Q: A tryptophan on one of the target's helices, ringed by binder side chains, marks this site. The target is an acyl carrier protein from Campylobacterales, possibly just one domain of it, and the binder is an 80-residue minibinder.

Target: MDKENFKLLLKKANFNKRTFSQYLGLKYQSVNSWGNNGRNIPYWVESWLNLYIDNNRCKKIQEMLKDSGICK

Starting binder: LKKGKKFLKKHANGKDKEGFPPGAVANYKQLIEEMAAGIKELKEIVKVLKKIVKNMKDKKEKKQAEKFIKDLEKEIKELE

Folding the sequences together gives this model.
Amino acid sequence: MDKENFKLLLKKANFNKRTFSQYLGLKYQSVNSWGNNGRNIPYWVESWLNLYIDNNRCKKIQEMLKDSGICK
Amino acid sequence: LKKGKKFLKKHANGKDKEGFPPGAVANYKQLIEEMAAGIKELKEIVKVLKKIVKNMKDKKEKKQAEKFIKDLEKEIKELE
Repeated sequence: MDKENFKLLLKKANFNKRTFSQYLGLKYQSVNSWGNNGRNIPYWVESWLNLYIDNNRCKKIQEMLKDSGICK
Repeated sequence: LKKGKKFLKKHANGKDKEGFPPGAVANYKQLIEEMAAGIKELKEIVKVLKKIVKNMKDKKEKKQAEKFIKDLEKEIKELE
């Protein structure tokens, strides 16, 4: 995963580097260094963000159905 | 969700120490569980909706409801 994709996924997840680091208990300095000067973005980050985004989508669908009175 | 479960099986047992922090693994597992429960709930709602639509008498409303159900099934499939 490259730096541009990382930024894109953070935006989709409603994160920035600081809130992402806080949510997962990571050092901001570490997260901020990812994708710079040969520092690779950890292999699990893309998968985690995609799962988080999908989970948000699932919750939004549930919320929509509850608001319409279909979901009891 | 399948992709997430597959990723977790592949990486959680052998790579936690090398790059997938235990705290992030625990959170990932929680996301998997929340999604599985949510998808199960959505599938149950689809079953109820199909039963309601089957008994609808207004052809225009029935067609609209059937489209909504098909769109919802597509969304569920994309999340799985």

How do they fit together?

A: That tryptophan is target W44, surrounded by binder F7, F20, P21 and A24. The binder's second helix runs past target W48, L51, N55 and Q62, and its third meets target R57, I61 and L65. All structures here, and all verdicts on whether binding rises, falls or holds, are computed rather than measured. Each variant makes swaps in the template, the best binder so far.

Q: What happens with F20L, P21Y and N27R?

A: The variant ranks worse than the starting template. In the binder's loop, L20 and Y21 still touch target W44, and Y21 also reaches target L24 and L26. On the second helix, R27 trades asparagine's hydrogen bond to target W48 for one to the backbone of target Y23. That trade may be costly, but the swaps cannot be separated.

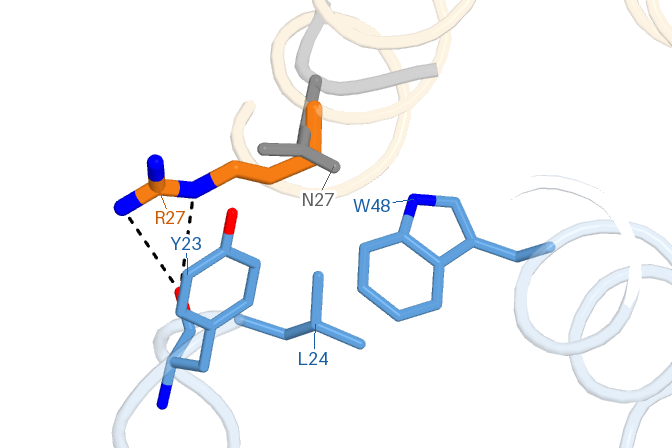
N27R beside target Y23, L24 and W48, with the old side chain gray, the new one orange and target residues blue. Each close-up shows one of several predicted models, with close polar atoms joined by dashes; some don't hold up in repeat predictions, and the text doesn't count them.

Q: And F7K, K15E and L79I?

A: Predicted affinity is far lower. On the first helix, F7 lies against target Y43, W44 and S47, whereas lysine keeps only S47. Binder Y28 also loses its hydrogen bond to that serine. Position 15 stays off the target and I79 keeps leucine's partners, so uncovering the target's aromatic rings is the likeliest cause.

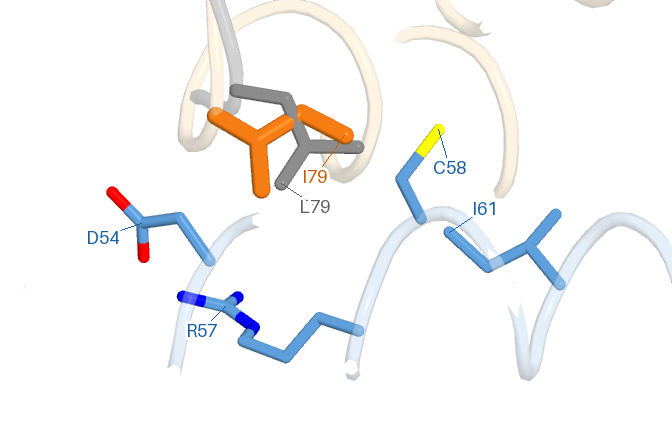
L79I with target D54, R57, C58 and I61.

Q: What about F7T with A24V and E34S?

A: It ranks about level, and the template stays. Threonine keeps phenylalanine's partners and adds a hydrogen bond to target S47, while V24 extends to target L24. S34 retains the hydrogen bond to target N55 but gives up the salt bridge to target K59. Gains and losses may cancel.

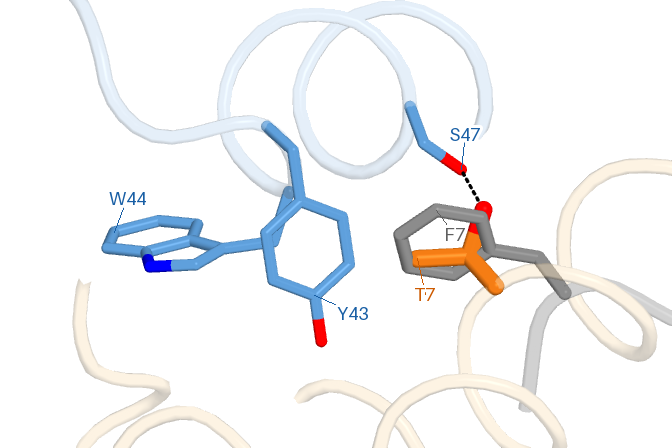
F7T with target Y43, W44 and S47.

Q: Suppose the swaps are F7S and L49Y?

A: That scores below the template. Serine hydrogen-bonds to target S47 but leaves Y43 and W44, suggesting that threonine's extra methyl group matters. Binder Y28 loses its bond to S47 again. Y49 meets target I70, just as leucine does.

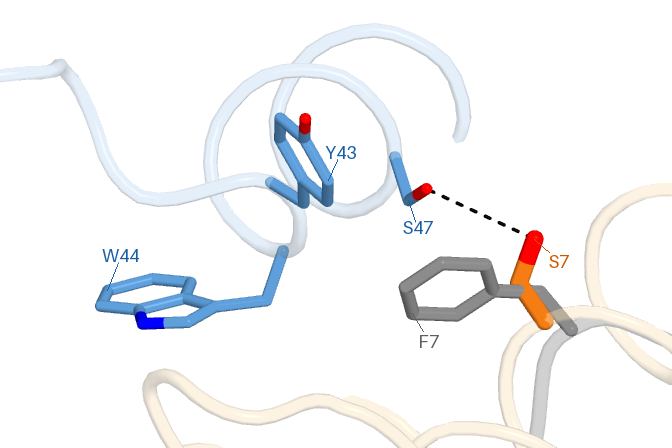
F7S near target Y43, W44 and S47.

Q: How do F7G and E34D fare?

A: The predicted effect is negative. Glycine has no side chain to offer the target's aromatic patch. Aspartate, a carbon shorter than glutamate, only grazes target N55 and forms no salt bridge with target K59. Either loss could contribute.

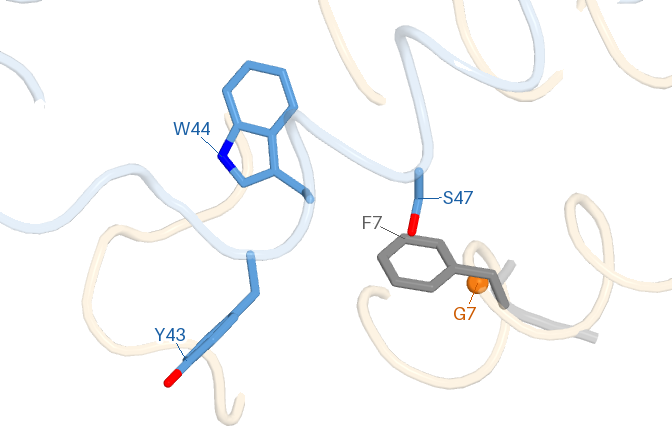
F7G alongside target Y43, W44 and S47.

Q: What do H11E and M35G do?

A: The variant ranks worse, although E11 adds a hydrogen bond to target Y43. M35 rests against target L51, D54 and N55, and glycine vacates that space. The second helix seems to resettle, gaining backbone hydrogen bonds while binder E34 and E41 lose their bonds to target N55 and Q62. Glycine also tends to destabilize helices.

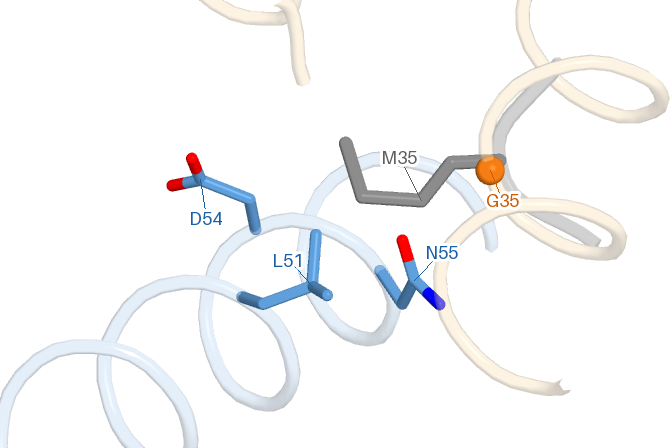
M35G with target L51, D54 and N55.

Q: And K15F with L72M?

A: Predicted affinity is lower. F15 stays clear of the target. On the third helix, M72 meets target L65 more fully than leucine does, but binder I45 loses target C71 and binder F68 loses target M64. One improved contact may be disturbing its neighbors.

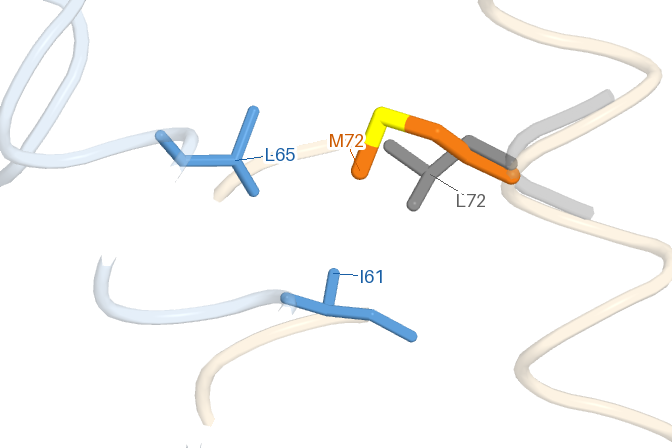
L72M next to target I61 and L65.

Q: What comes of G4Y, K29R and L31M?

A: This scores above the template and replaces it. Where glycine makes no lasting contact, Y4 lies against target N50, L51 and D54, hydrogen-bonding to D54 and to the backbone of N50 and L51. A ring tipped with a hydroxyl suits that partly polar surface. M31 keeps target W48, L51 and Y52, and R29 stays off the interface. Y4 is the probable source of the gain, though it is never tried alone.

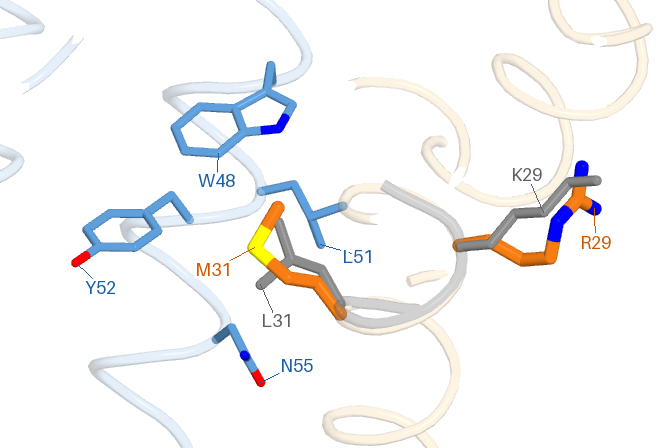
L31M and K29R, shown with target W48, L51, Y52 and N55.

Q: On that template, what about G23K and E41F?

A: The predicted effect is positive, so both carry forward. K23, on the second helix, gains contact with target L24. F41 gives up glutamate's hydrogen bond to target Q62 but spreads across Q62, K66 and C71, and binder I45 picks up target I70. Broad nonpolar contact may be worth more here than an exposed hydrogen bond.

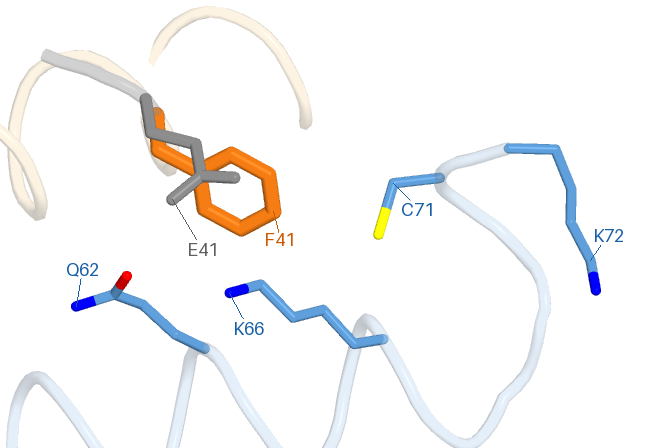
E41F with target Q62, K66, C71 and K72.

Q: How about P21F, M31A and F68M?

A: Predicted affinity is about unchanged, and none is kept. F21 adds target L24 and L26 to its contact with W44. Meanwhile A31 retains only target L51, and M68 loses phenylalanine's hold on target M64 and L65. The larger loop residue might offset those losses.

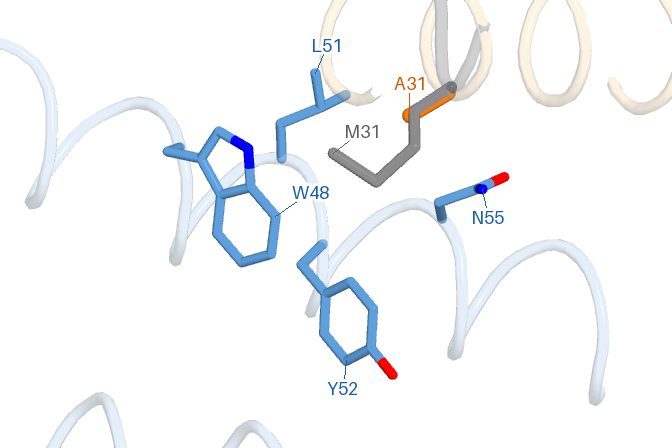
M31A facing target W48, L51, Y52 and N55.

Q: And K17S with E78D?

A: It scores on a par with the template, which stays. Loop position 17 is out of contact either way. The shorter D78 loses the salt bridge to target R57, so that pairing appears dispensable.

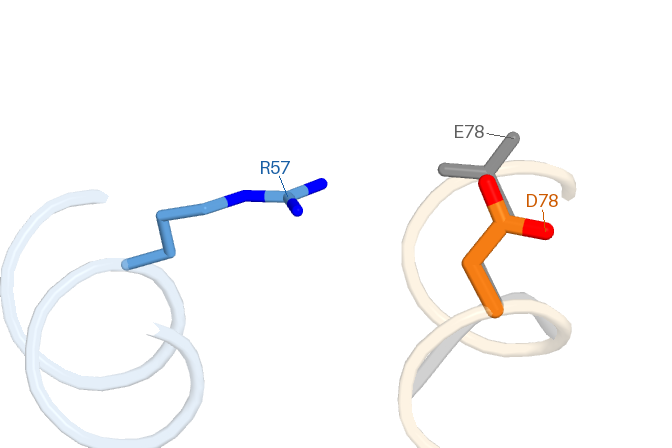
E78D and target R57.

Q: What follows from E34R, F41E and L79I?

A: The variant ranks worse. R34 puts a positive charge beside target K59, replacing a salt bridge with likely repulsion. E41 recovers the hydrogen bond to target Q62 but abandons K66 and C71. I79 shifts from target D54 to R57 while keeping C58. The first two swaps seem the more damaging.

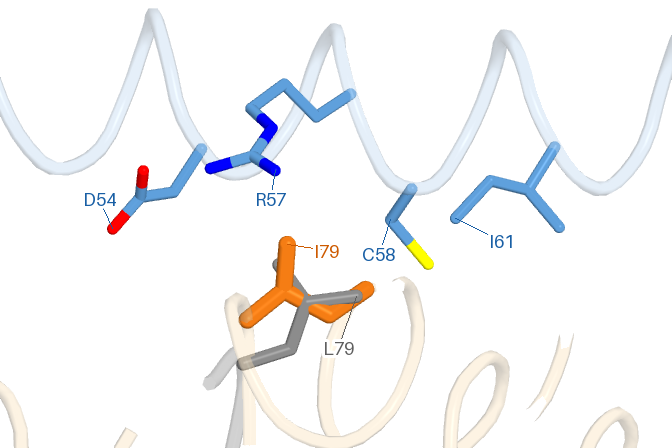
L79I among target D54, R57, C58 and I61.

Q: What about F20H, M31I and F68H?

A: That scores far below the template. H20 still touches target W44, but with a smaller, more polar ring. Branched I31 trades target Y52 for N55, and H68 loses target M64 and L65. M68 loses them too in a variant that holds level, so missing contacts alone don't explain the drop. Polar rings in greasy surroundings may add to it.

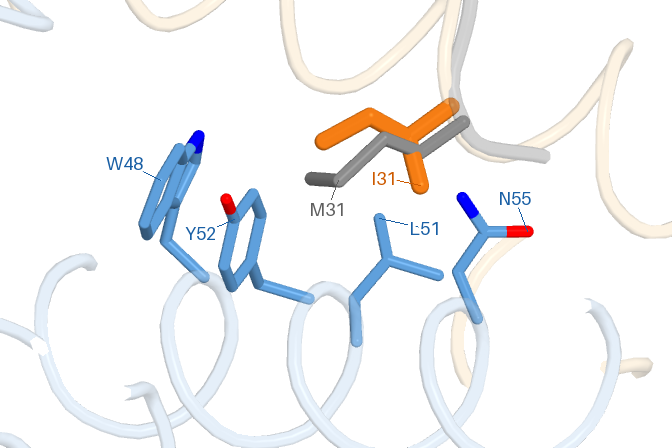
M31I with target W48, L51, Y52 and N55.

Q: And Y28Q, F41E and E78A?

A: The predicted effect is strongly negative. Q28 preserves the hydrogen bond to target S47, but lacks the ring that lies against S47 and W48. E41 again leaves target K66 and C71. A78 drops the salt bridge to target R57, a loss tolerated earlier, which points to the missing aromatic rings.

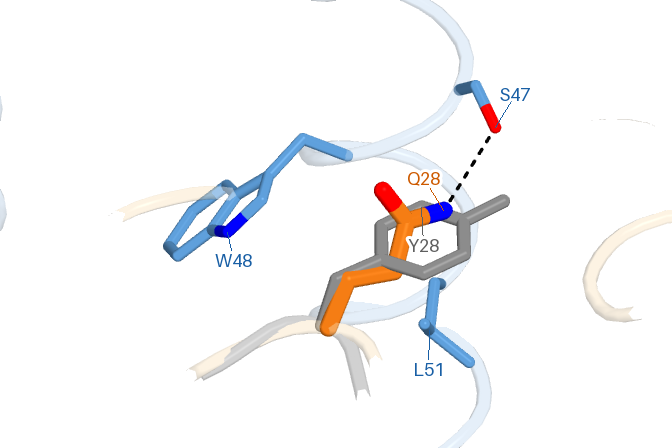
Y28Q beside target S47, W48 and L51.

Q: How do L8F, N27T and E78D turn out?

A: Predicted affinity is higher, and this becomes the template. T27 keeps asparagine's contact and hydrogen bond with target W48, and the backbone of binder A24 gains a bond to W48 too. F8 has no stable contact with the target, and D78 only brushes target R57. Threonine may seat the helix better, or F8 may brace the binder's fold, but the contacts don't settle it.

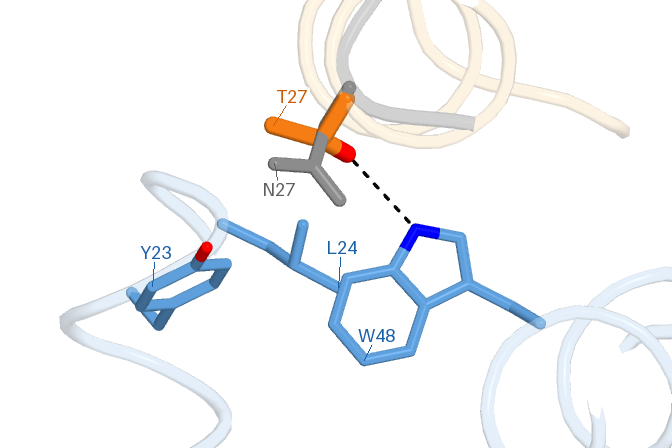
N27T with target Y23, L24 and W48.

Q: What happens with F7E, M31K and L72Y?

A: It ranks far worse. E7 hydrogen-bonds to target S47 but leaves Y43 and W44. K31 loses target W48 and brings its charge near target K59. Y72 meets target I61 and L65, while binder F68 loses M64 and L65. Charges on these largely nonpolar patches are plausible culprits.

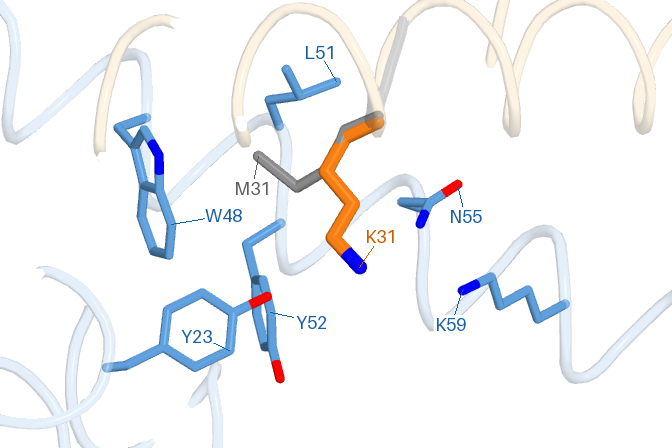
M31K near target Y23, W48, L51, Y52, N55 and K59.

Q: And D16R, F20M and I32M?

A: The predicted effect is roughly neutral, so the template stands. R16 stays against target Y43 without aspartate's hydrogen bond, M20 still covers target W44, and position 32 merely skims target L51 either way. Backbone bonds from binder G19 and A24 to target W44 and W48 disappear, suggesting some leeway around the loop.

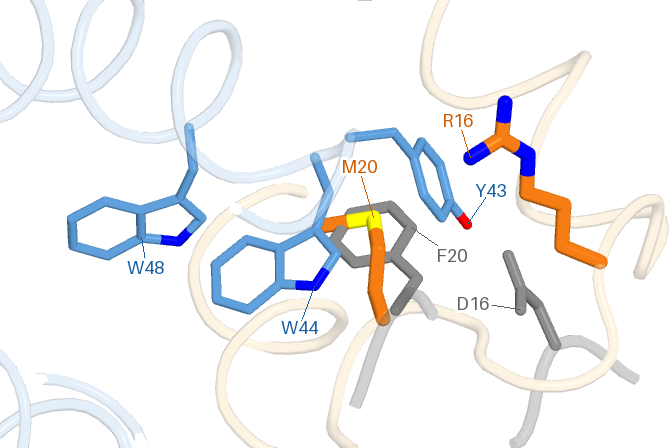
F20M and D16R with target Y43, W44 and W48.

Q: What about D16S, M31W and E34V?

A: Predicted affinity is much lower. S16 lets go of target Y43. Bulky W31 reaches target Y23 but loses N55, and V34 can form neither the hydrogen bond to N55 nor the salt bridge to target K59. Lost polar contacts and crowding could both be involved.

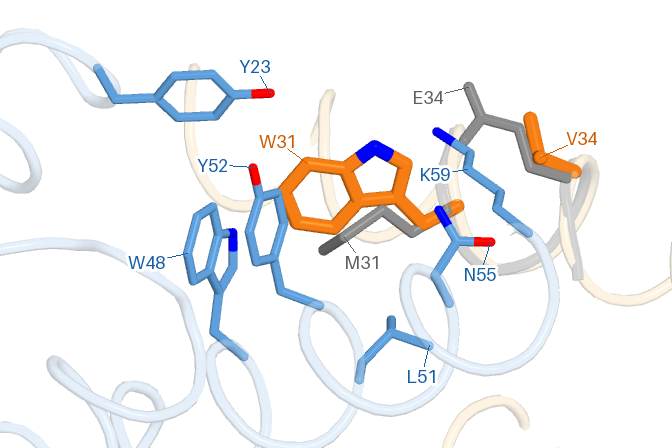
M31W and E34V with target Y23, W48, L51, Y52, N55 and K59.

Q: And K15P with E33Q?

A: It ranks about the same, and neither is kept. Both positions, in the loop and second helix, stay off the target before and after, consistent with so little change.

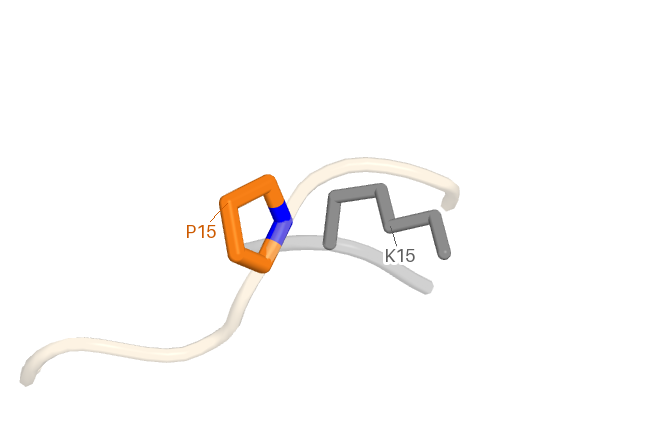
K15P, with no target residue close enough to draw.

Q: Which design comes out best overall?

A: The template carrying G4Y, L8F, G23K, N27T, K29R, L31M, E41F and E78D. It ranks far better than the start, and its interface is predicted with confidence.

Final binder: LKKYKKFFKKHANGKDKEGFPPKAVATYRQMIEEMAAGIKFLKEIVKVLKKIVKNMKDKKEKKQAEKFIKDLEKEIKDLE

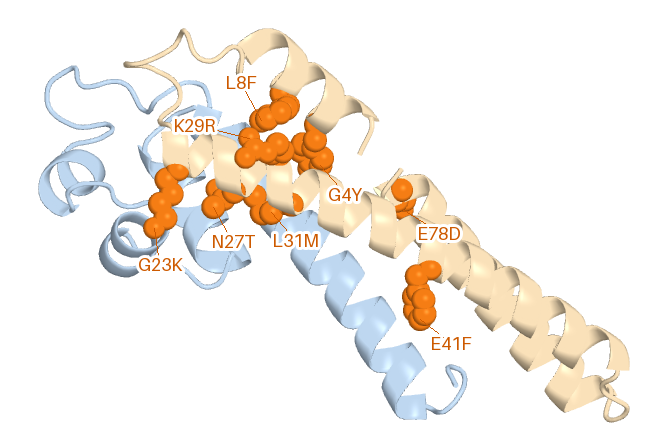
The whole final complex, with the target pale blue, the binder pale orange and side chains that differ from the start as orange spheres.

Q: So what does this target want from a binder?

A: The predictions favor covering its aromatic and nonpolar surface, with hydrogen bonds alongside, though grouped swaps make each position's share an inference. Around target Y43 and W44, they favor phenylalanine at binder position 7, with threonine tolerated in one combination, and a nonpolar residue at 20. Around target S47, W48 and L51, they favor binder T27, Y28 and the flexible, uncharged M31.

The polar stretch from target N50 to K59 suits binder Y4, M35 and E34, whose side chain is long enough to reach both N55 and K59. Further along, binder F41, L42, I45, L49 and F68 supply nonpolar cover from target I61 to C71. The salt bridge from binder position 78 looks optional.

The predictions disfavor glycine, serine or a charge at binder 7, glycine at 35, losing the ring at 28 or 41, tryptophan at 31, and positive charges at 31 or 34, near target K59. Above all, avoid keeping a hydrogen bond at the expense of the nonpolar contact around it.